Reading a Two-Helix Minibinder Against a DnaT-Family Domain

The target is a DnaT DNA-binding domain-containing protein from Ruminobacter, and the sequence shown may be one domain of it. The binder is a minibinder of 69 residues.

Target sequence: MLNAQEIKIITNGYLHLQSRVIYTAYLSTYSENGEIVLDYVMALNSITIISQNGGYAYRPNAEEINGYILELIRFGLLEPLEKPASVVSGQVPYYSGIRCRLPARFAGTSEETSFRLYPMHADWQPSSQFAEQAQFSGLSDISFNLTELNEFVSYWITTRAVKDDPHWNLAFINFLKRKRHEI

Starting binder sequence: SREERERREKRIEEAKYDLKIMHKQLERIEERMKTAGESQRARYERQRRLAKEEIRFLKAEIERLKALL

Predicted structure:
Amino acid sequence: MLNAQEIKIITNGYLHLQSRVIYTAYLSTYSENGEIVLDYVMALNSITIISQNGGYAYRPNAEEINGYILELIRFGLLEPLEKPASVVSGQVPYYSGIRCRLPARFAGTSEETSFRLYPMHADWQPSSQFAEQAQFSGLSDISFNLTELNEFVSYWITTRAVKDDPHWNLAFINFLKRKRHEI
Amino acid sequence: SREERERREKRIEEAKYDLKIMHKQLERIEERMKTAGESQRARYERQRRLAKEEIRFLKAEIERLKALL
């Protein structure tokens, strides 16, 4: 049975339906003690729709399956426990055959996590925790201007990165420190 | 393209800089925790978790960008 943290993550509107099905029908079901040796054939089969007329009504290709696996990793639903040969050799990450765990299965019902993951968007502003986080991080001047904000947003909007508010704030603080030559 | 490669190399260097920032922040958190009362301990542990999670993100980002070079 899925716990509250797992349900919270898989109901995120930014998560593709295919990734939700791979998690619930394959990963959650076939894991033992929250671990699994990942098998892309099993992941693919979990989202394949068979046509009554023969063949497939829906069957994604290998690149699409890898994309859903990478998405599950980005959302924190899947964590590789080993580096695959593809990563060691500097190639696009590919995790079939790799031992993984399901981190959300080990989350207590802790909190706190009223913070949902989302990708960057054009109207982004640092959240209400920014001032406290910036002071805690030792940023010398916690103020910023529109040029700094727009530069930060313009880069991240081109990426697939997903973060919650505290982590987007932290990334922006790091950006400000870097532009200002602070550590 | 060459422009994309240069952009990715620049981003790798930026991520390495941000890793340095995060490791320094972990040092500061550990120092603050030495004198923290119990009422502040949960706050510092939260900040430590945020920093560790961001470090994991940055390391993965560097590996992903290297794979695309």

Every structure and every outcome below is computed; nothing has been measured in an experiment.

Two binder helices cover the starting site. On helix 1, the binder's Asp18 and Glu14 form salt bridges with the target's Arg178, while Ile21 packs against the target's Asn174, Lys177 and Ile183. On helix 2, the binder's Leu50 rests on the target's Pro166 and His167, Glu54 pairs with Lys163, and Phe57 covers Trp156. The target's surface here is mixed: greasy and aromatic patches sit beside basic side chains, with acidic Glu132 near one edge. Each candidate is built on the current lead and replaces it only if it ranks better.

1. Checked in silico, the replacement of Glu54 by isoleucine looks like a severe binder downgrade. In the current lead, the binder's Glu54 on helix 2 forms a salt bridge with the target's Lys163 and packs against Leu170. The candidate has no reliably predicted placement, so its new contacts cannot be read. A likely reason is that isoleucine has no charge to offer Lys163. The starting design remains the lead.

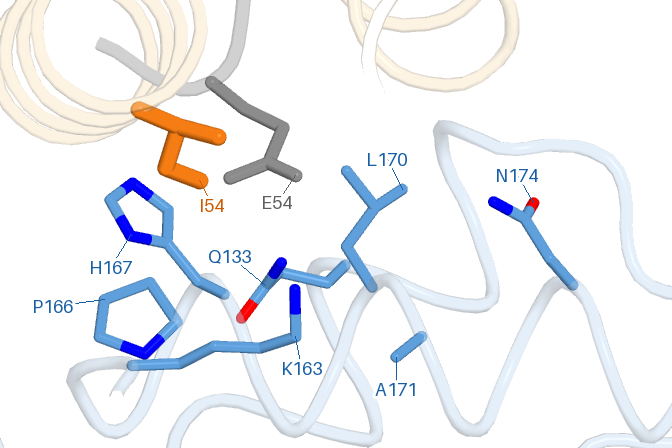
Isoleucine (orange) in place of the binder's Glu54 (gray), with the target's Lys163, His167 and Leu170 among the residues in blue. Here and below, any dashes link polar atoms that lie close in one sampled model; only those that persist from model to model count as bonds in the text.

2. Carrying alanine in place of Arg11 and glutamine in place of Glu63, the complex with the target is predicted to be about as stable as the current lead. The binder's Arg11, on helix 1, packs on the target's Tyr155 and Trp156 but lies close to Arg178, which has the same charge. Alanine keeps only a faint touch on Tyr155. Position 63, on helix 2, has no steady contact before or after. Perhaps losing Arg11's packing is offset by losing its like-charge neighbour. The lead is unchanged.

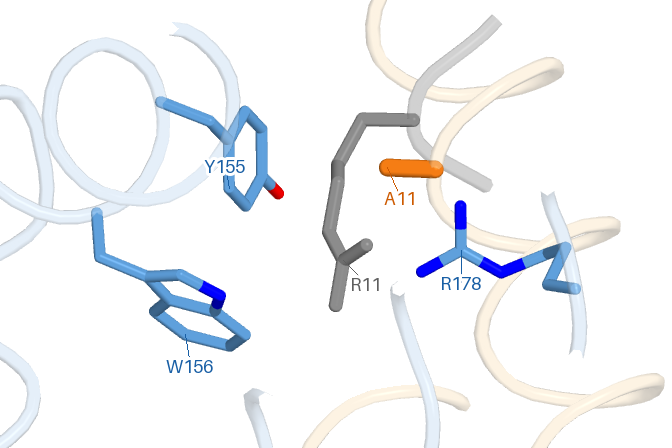
Alanine in place of the binder's Arg11, near the target's Tyr155, Trp156 and Arg178.

3. Consider phenylalanine in place of Asp18 together with leucine in place of Arg28, a pair predicted to worsen binding greatly. Both positions lie on helix 1. The binder's Asp18 packs on the target's Asn174 and forms a salt bridge with Arg178; Arg28 hydrogen-bonds to the backbone of Ser137, though it sits near the like-charged Lys177. The model does not settle on a trustworthy pose. Both replacements remove charge, which may matter, but the pair cannot show which one does the harm. The lead stays.

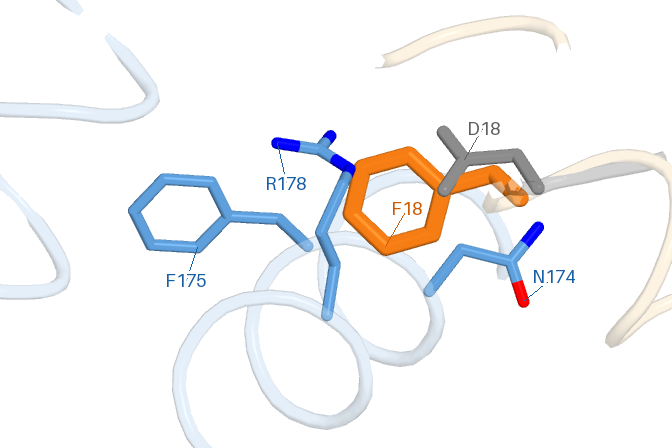
Phenylalanine in place of the binder's Asp18, laid onto the earlier pose beside the target's Asn174, Phe175 and Arg178.

4. Checked in silico, lysine in place of Asp18 with arginine in place of Glu63 looks like a severe binder downgrade. The binder's Asp18 again starts with its salt bridge to the target's Arg178, while Glu63 has no steady partner. No dependable arrangement emerges for the candidate. Lysine would probably repel Arg178 where aspartate attracts it, although the second replacement may contribute. The current lead is kept.

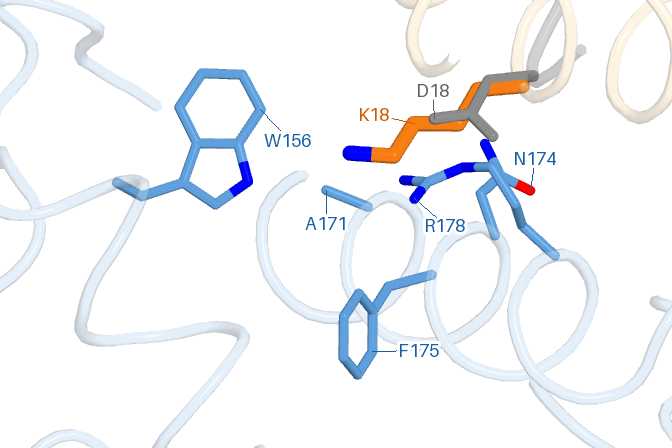
Lysine in place of the binder's Asp18, laid onto the earlier pose near the target's Asn174 and Arg178.

5. Carrying histidine in place of Met22 and tryptophan in place of Lys24, the complex is predicted to be far less stable than the current lead. On helix 1, the binder's Met22 packs against the target's Leu170, and Lys24 packs on Ile183. The candidate's position on the target is too uncertain to interpret. The old contacts do not explain so large a loss, nor do they separate the two replacements. The lead does not change.

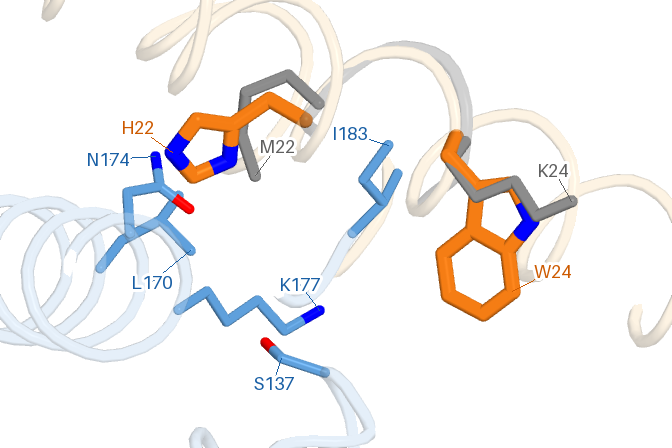
Histidine in place of the binder's Met22 and tryptophan in place of Lys24, laid onto the earlier pose near the target's Leu170, Asn174 and Ile183.

6. Consider threonine in place of Glu53, which is predicted to leave binding about where it was. The binder's Glu53, on helix 2, hydrogen-bonds to the target's His167 and packs on it. Threonine keeps the packing but not the hydrogen bond. Elsewhere, the binder's Leu50 gains a hydrogen bond to His167 through its own backbone, while Ile29 and Arg32 lose contacts with Phe136. These gains and losses may roughly cancel. The lead stands.

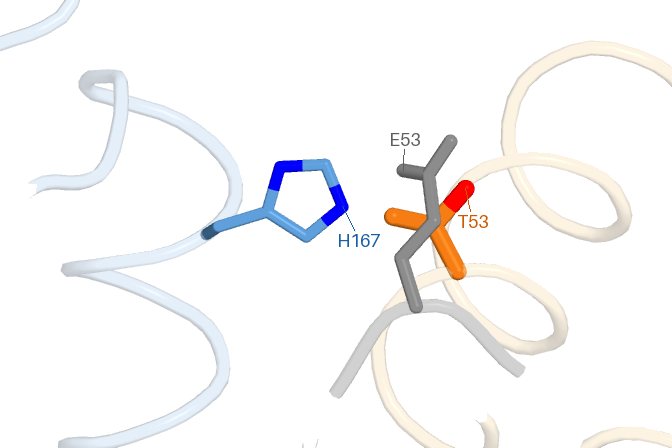
Threonine in place of the binder's Glu53, beside the target's His167.

7. Checked in silico, asparagine in place of Glu63 looks like a wash. This helix 2 position has no steady contact with the target in either version, which probably explains the small effect. The binder's Arg32 does lose its hydrogen bond to the backbone of the target's Phe136, yet the predicted ranking hardly moves. The current lead is retained.

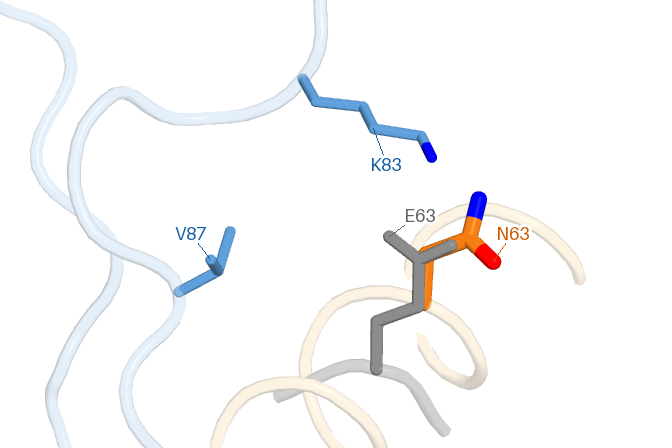
Asparagine in place of the binder's Glu63, with the target's Lys83 and Val87.

8. Carrying aspartate in place of Glu14, the complex is predicted to be about as stable as the current lead. The binder's Glu14, on helix 1, packs on the target's Arg178 and forms a salt bridge with it. Aspartate keeps both and adds packing and a hydrogen bond to Tyr155, while the binder's Arg11 gives up its packing on Trp156. Keeping the negative charge is the likely reason the exchange is tolerated. The lead remains as it was.

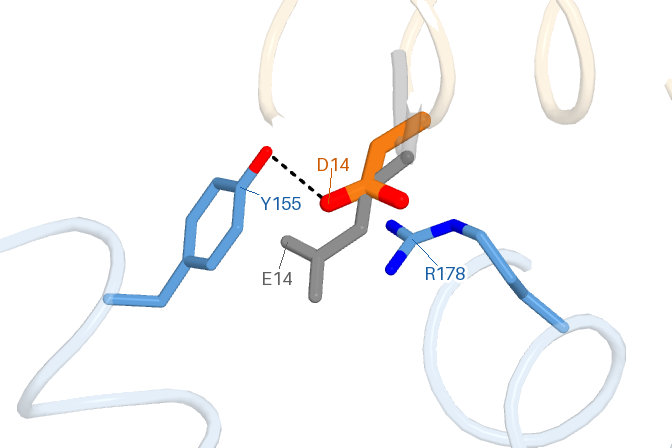
Aspartate in place of the binder's Glu14, near the target's Tyr155 and Arg178.

9. Consider glutamine in place of Leu50 together with phenylalanine in place of Glu54, a pair predicted to worsen binding greatly. On helix 2, the binder's Leu50 packs on the target's Pro166 and His167, and Glu54 holds its salt bridge to Lys163. The prediction gives no firm pose for the candidate. Phenylalanine cannot replace the charge of Glu54, which probably hurts, but the share due to glutamine is unknown. The lead is not replaced.

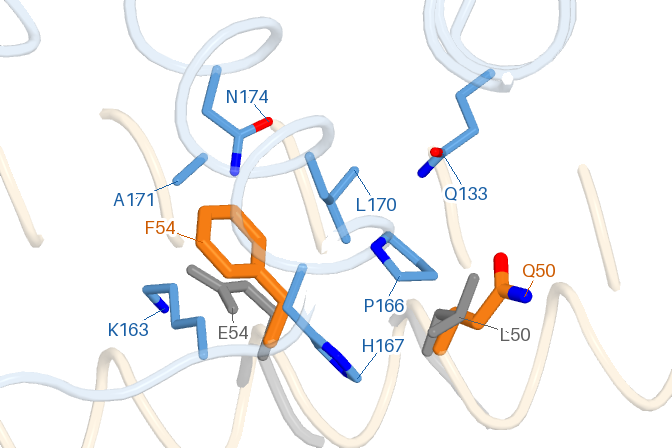
Glutamine in place of the binder's Leu50 and phenylalanine in place of Glu54, laid onto the earlier pose near the target's Lys163, Pro166 and His167.

10. Checked in silico, valine in place of Ile21 with arginine in place of Glu54 looks like a severe binder downgrade. The binder's Ile21, on helix 1, packs on the target's Asn174, Lys177 and Ile183; Glu54 pairs with Lys163. The modelled complex is not well enough defined to list new contacts. Arginine would set positive charge against positive Lys163, a likely problem, though valine's part is not isolated. The same lead goes forward.

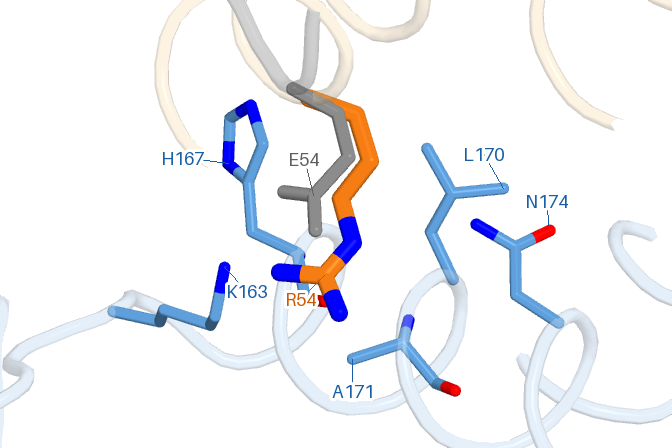
Arginine in place of the binder's Glu54, laid onto the earlier pose near the target's Lys163, His167 and Leu170.

11. Carrying phenylalanine in place of Lys24 and asparagine in place of Leu50, the complex is predicted to be far less stable than the current lead. The binder's Lys24 packs on the target's Ile183 from helix 1, and Leu50 packs on Pro166 and His167 from helix 2. Again, no credible placement is found. Polar asparagine is probably a poor substitute for leucine's greasy packing, but the two effects cannot be separated. The lead holds.

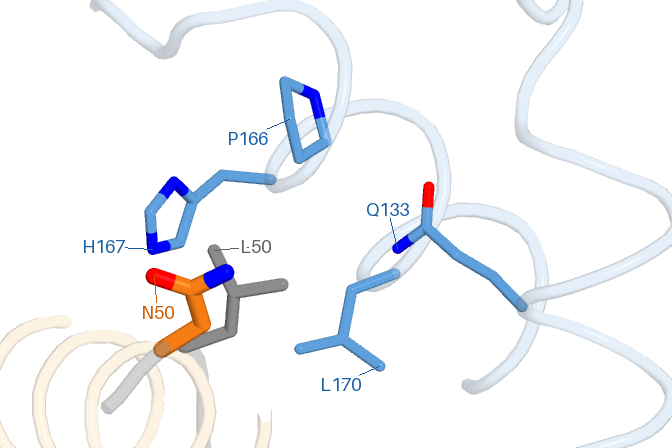
Asparagine in place of the binder's Leu50, laid onto the earlier pose near the target's Pro166, His167 and Leu170.

12. Consider glutamate in place of Met22 together with histidine in place of Glu61, a pair predicted to improve binding. On helix 1, the binder's Met22 packs on the target's Leu170; Glu22 keeps that packing and adds a hydrogen bond to Asn174. On helix 2, Glu61 makes only slight contact with the target's Tyr155 and Trp156, whereas His61 hydrogen-bonds to Tyr155 and packs on Trp156. The new polar contacts may account for the gain, but the credit cannot be divided. This candidate becomes the current lead, with both replacements carried forward.

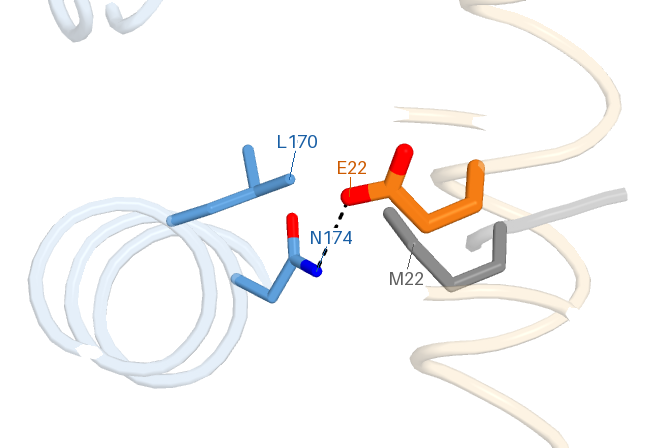
Glutamate in place of the binder's Met22, near the target's Leu170 and Asn174.

13. Checked in silico, phenylalanine in place of Leu50 looks like a severe binder downgrade. The binder's Leu50 still packs on the target's Pro166 and His167 in the lead. With phenylalanine, the model loses confidence in how the partners fit together. Phenylalanine is also greasy, so the likely difficulty is its larger size. The lead with Glu22 and His61 stays.

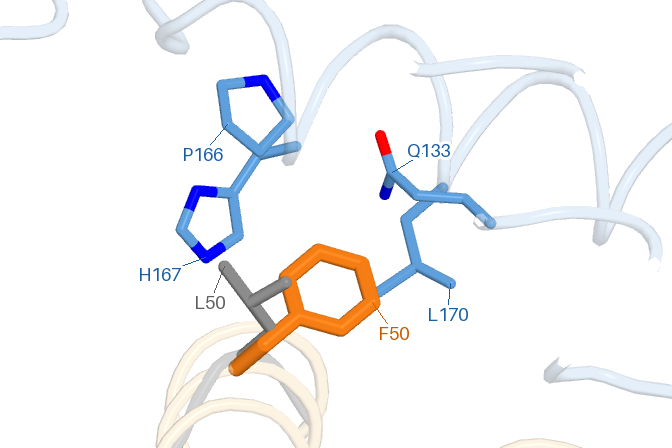
Phenylalanine in place of the binder's Leu50, laid onto the earlier pose near the target's Pro166, His167 and Leu170.

14. Carrying arginine in place of Glu22, the complex is predicted to be far less stable than the current lead. The binder's Glu22 packs on the target's Leu170 and hydrogen-bonds to Asn174. The candidate yields no pose worth reading in detail. Arginine plausibly suffers from bringing positive charge to a region that already holds the target's Lys177 and Arg178. Glu22 is kept.

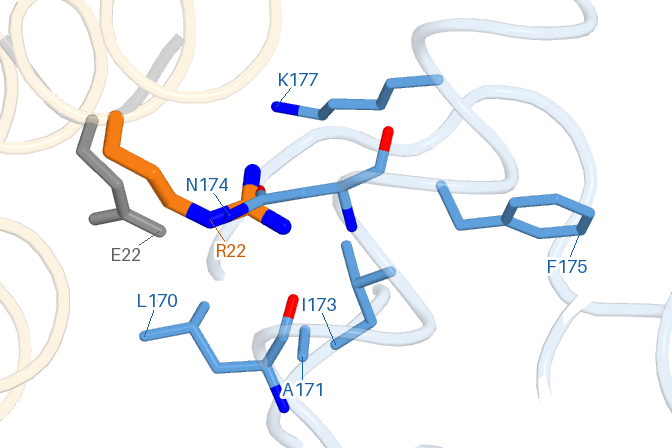
Arginine in place of the binder's Glu22, laid onto the earlier pose near the target's Leu170, Asn174 and Lys177.

15. Consider glutamate in place of Arg64, which is predicted to improve binding. The binder's Arg64, late in helix 2, has no steady contact with the target. Glu64 forms a salt bridge with the target's Arg74 and packs on Pro93. Nearby, the binder's Arg56 now packs on Glu79 and Pro103, and Glu63 packs on Pro84. Opposite charge facing Arg74 is the likely reason. The candidate becomes the current lead, and Glu64 is carried forward.

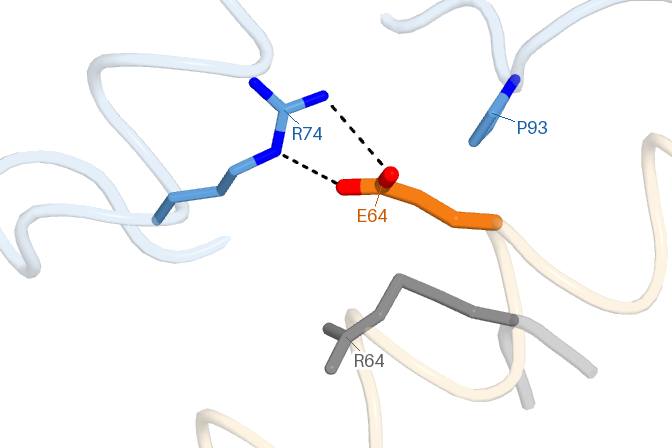
Glutamate in place of the binder's Arg64, near the target's Arg74 and Pro93.

16. Checked in silico, glycine in place of Arg32 looks like a wash. In this lead the binder's Arg32, on helix 1, only grazes the target's Phe136, and glycine makes no steady contact. The binder's Gln25 gains packing on Ser137. With so little contact to lose, a small effect is unsurprising. The lead keeps Arg32.

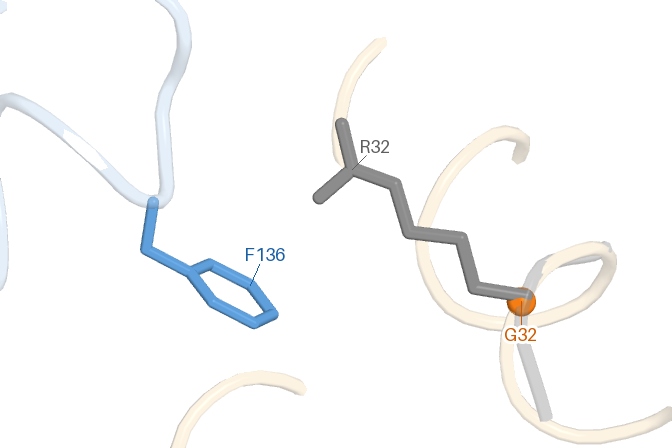
Glycine in place of the binder's Arg32, near the target's Phe136.

17. Carrying leucine in place of Glu63, the complex is predicted to be less stable than the current lead. In this lead the binder's Glu63 does have partners: a salt bridge with the target's Lys83 and packing on Pro84. Leucine packs on Pro84 and Val87 but has no charge for Lys83, which probably outweighs the added greasy contact. The lead stays as it was.

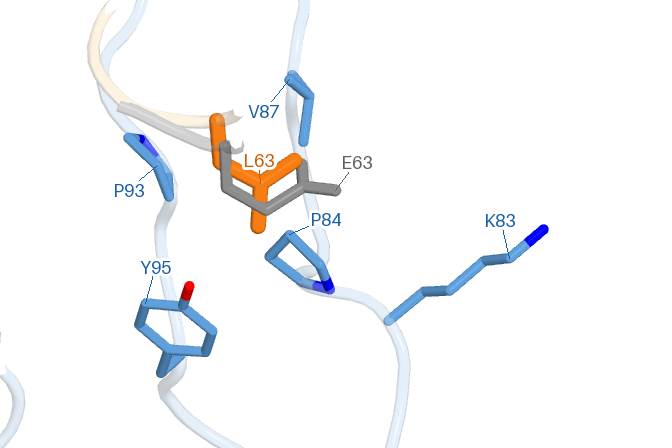
Leucine in place of the binder's Glu63, near the target's Lys83, Pro84 and Val87.

The overall best design is therefore the starting binder with Glu22, His61 and Glu64. It is predicted to rank far better than the start, with a confidently modelled interface.

Final binder sequence: SREERERREKRIEEAKYDLKIEHKQLERIEERMKTAGESQRARYERQRRLAKEEIRFLKAHIEELKALL

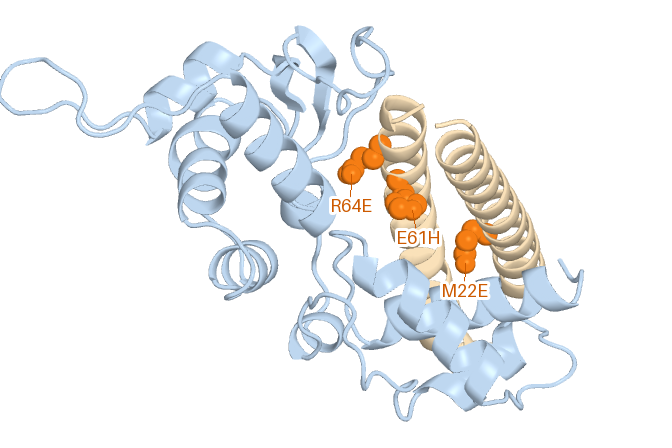
The whole final complex, with the target in pale blue, the binder in pale orange and the side chains that differ from the start as orange spheres.

What this target wants, as far as the predictions favor anything, is acidic binder side chains facing its basic residues. Position 54 is the clearest case: glutamate pairs with the target's Lys163, and every replacement tried there ranks far worse, including isoleucine on its own. Glu64 opposite Arg74 is a gain seen in isolation. At position 14, aspartate serves about as well as glutamate opposite Arg178. Asp18 faces the same arginine and looks worth keeping, though both of its replacements came with a second change.

Position 50 favors leucine against the target's Pro166 and His167. Phenylalanine alone is predicted to fail there, while the polar substitutes were tried only in pairs. At position 22, glutamate suits the current lead and arginine does not; histidine remains unresolved because it came with tryptophan at 24. His61 belongs to a winning pair, so its own value is uncertain.

Context matters too. Neutral side chains at position 63 change little while that residue has no steady partner, but once Glu63 pairs with Lys83, leucine costs stability in the model. Positions 32 and 53 appear forgiving, and 11 probably is as well. The main things to avoid are positive charge near the target's Lys163 and Arg178, loss of an acid that already has a basic partner, and extra bulk at position 50. Large aromatics at position 24 also deserve caution, since both appeared only in pairs that ranked far worse.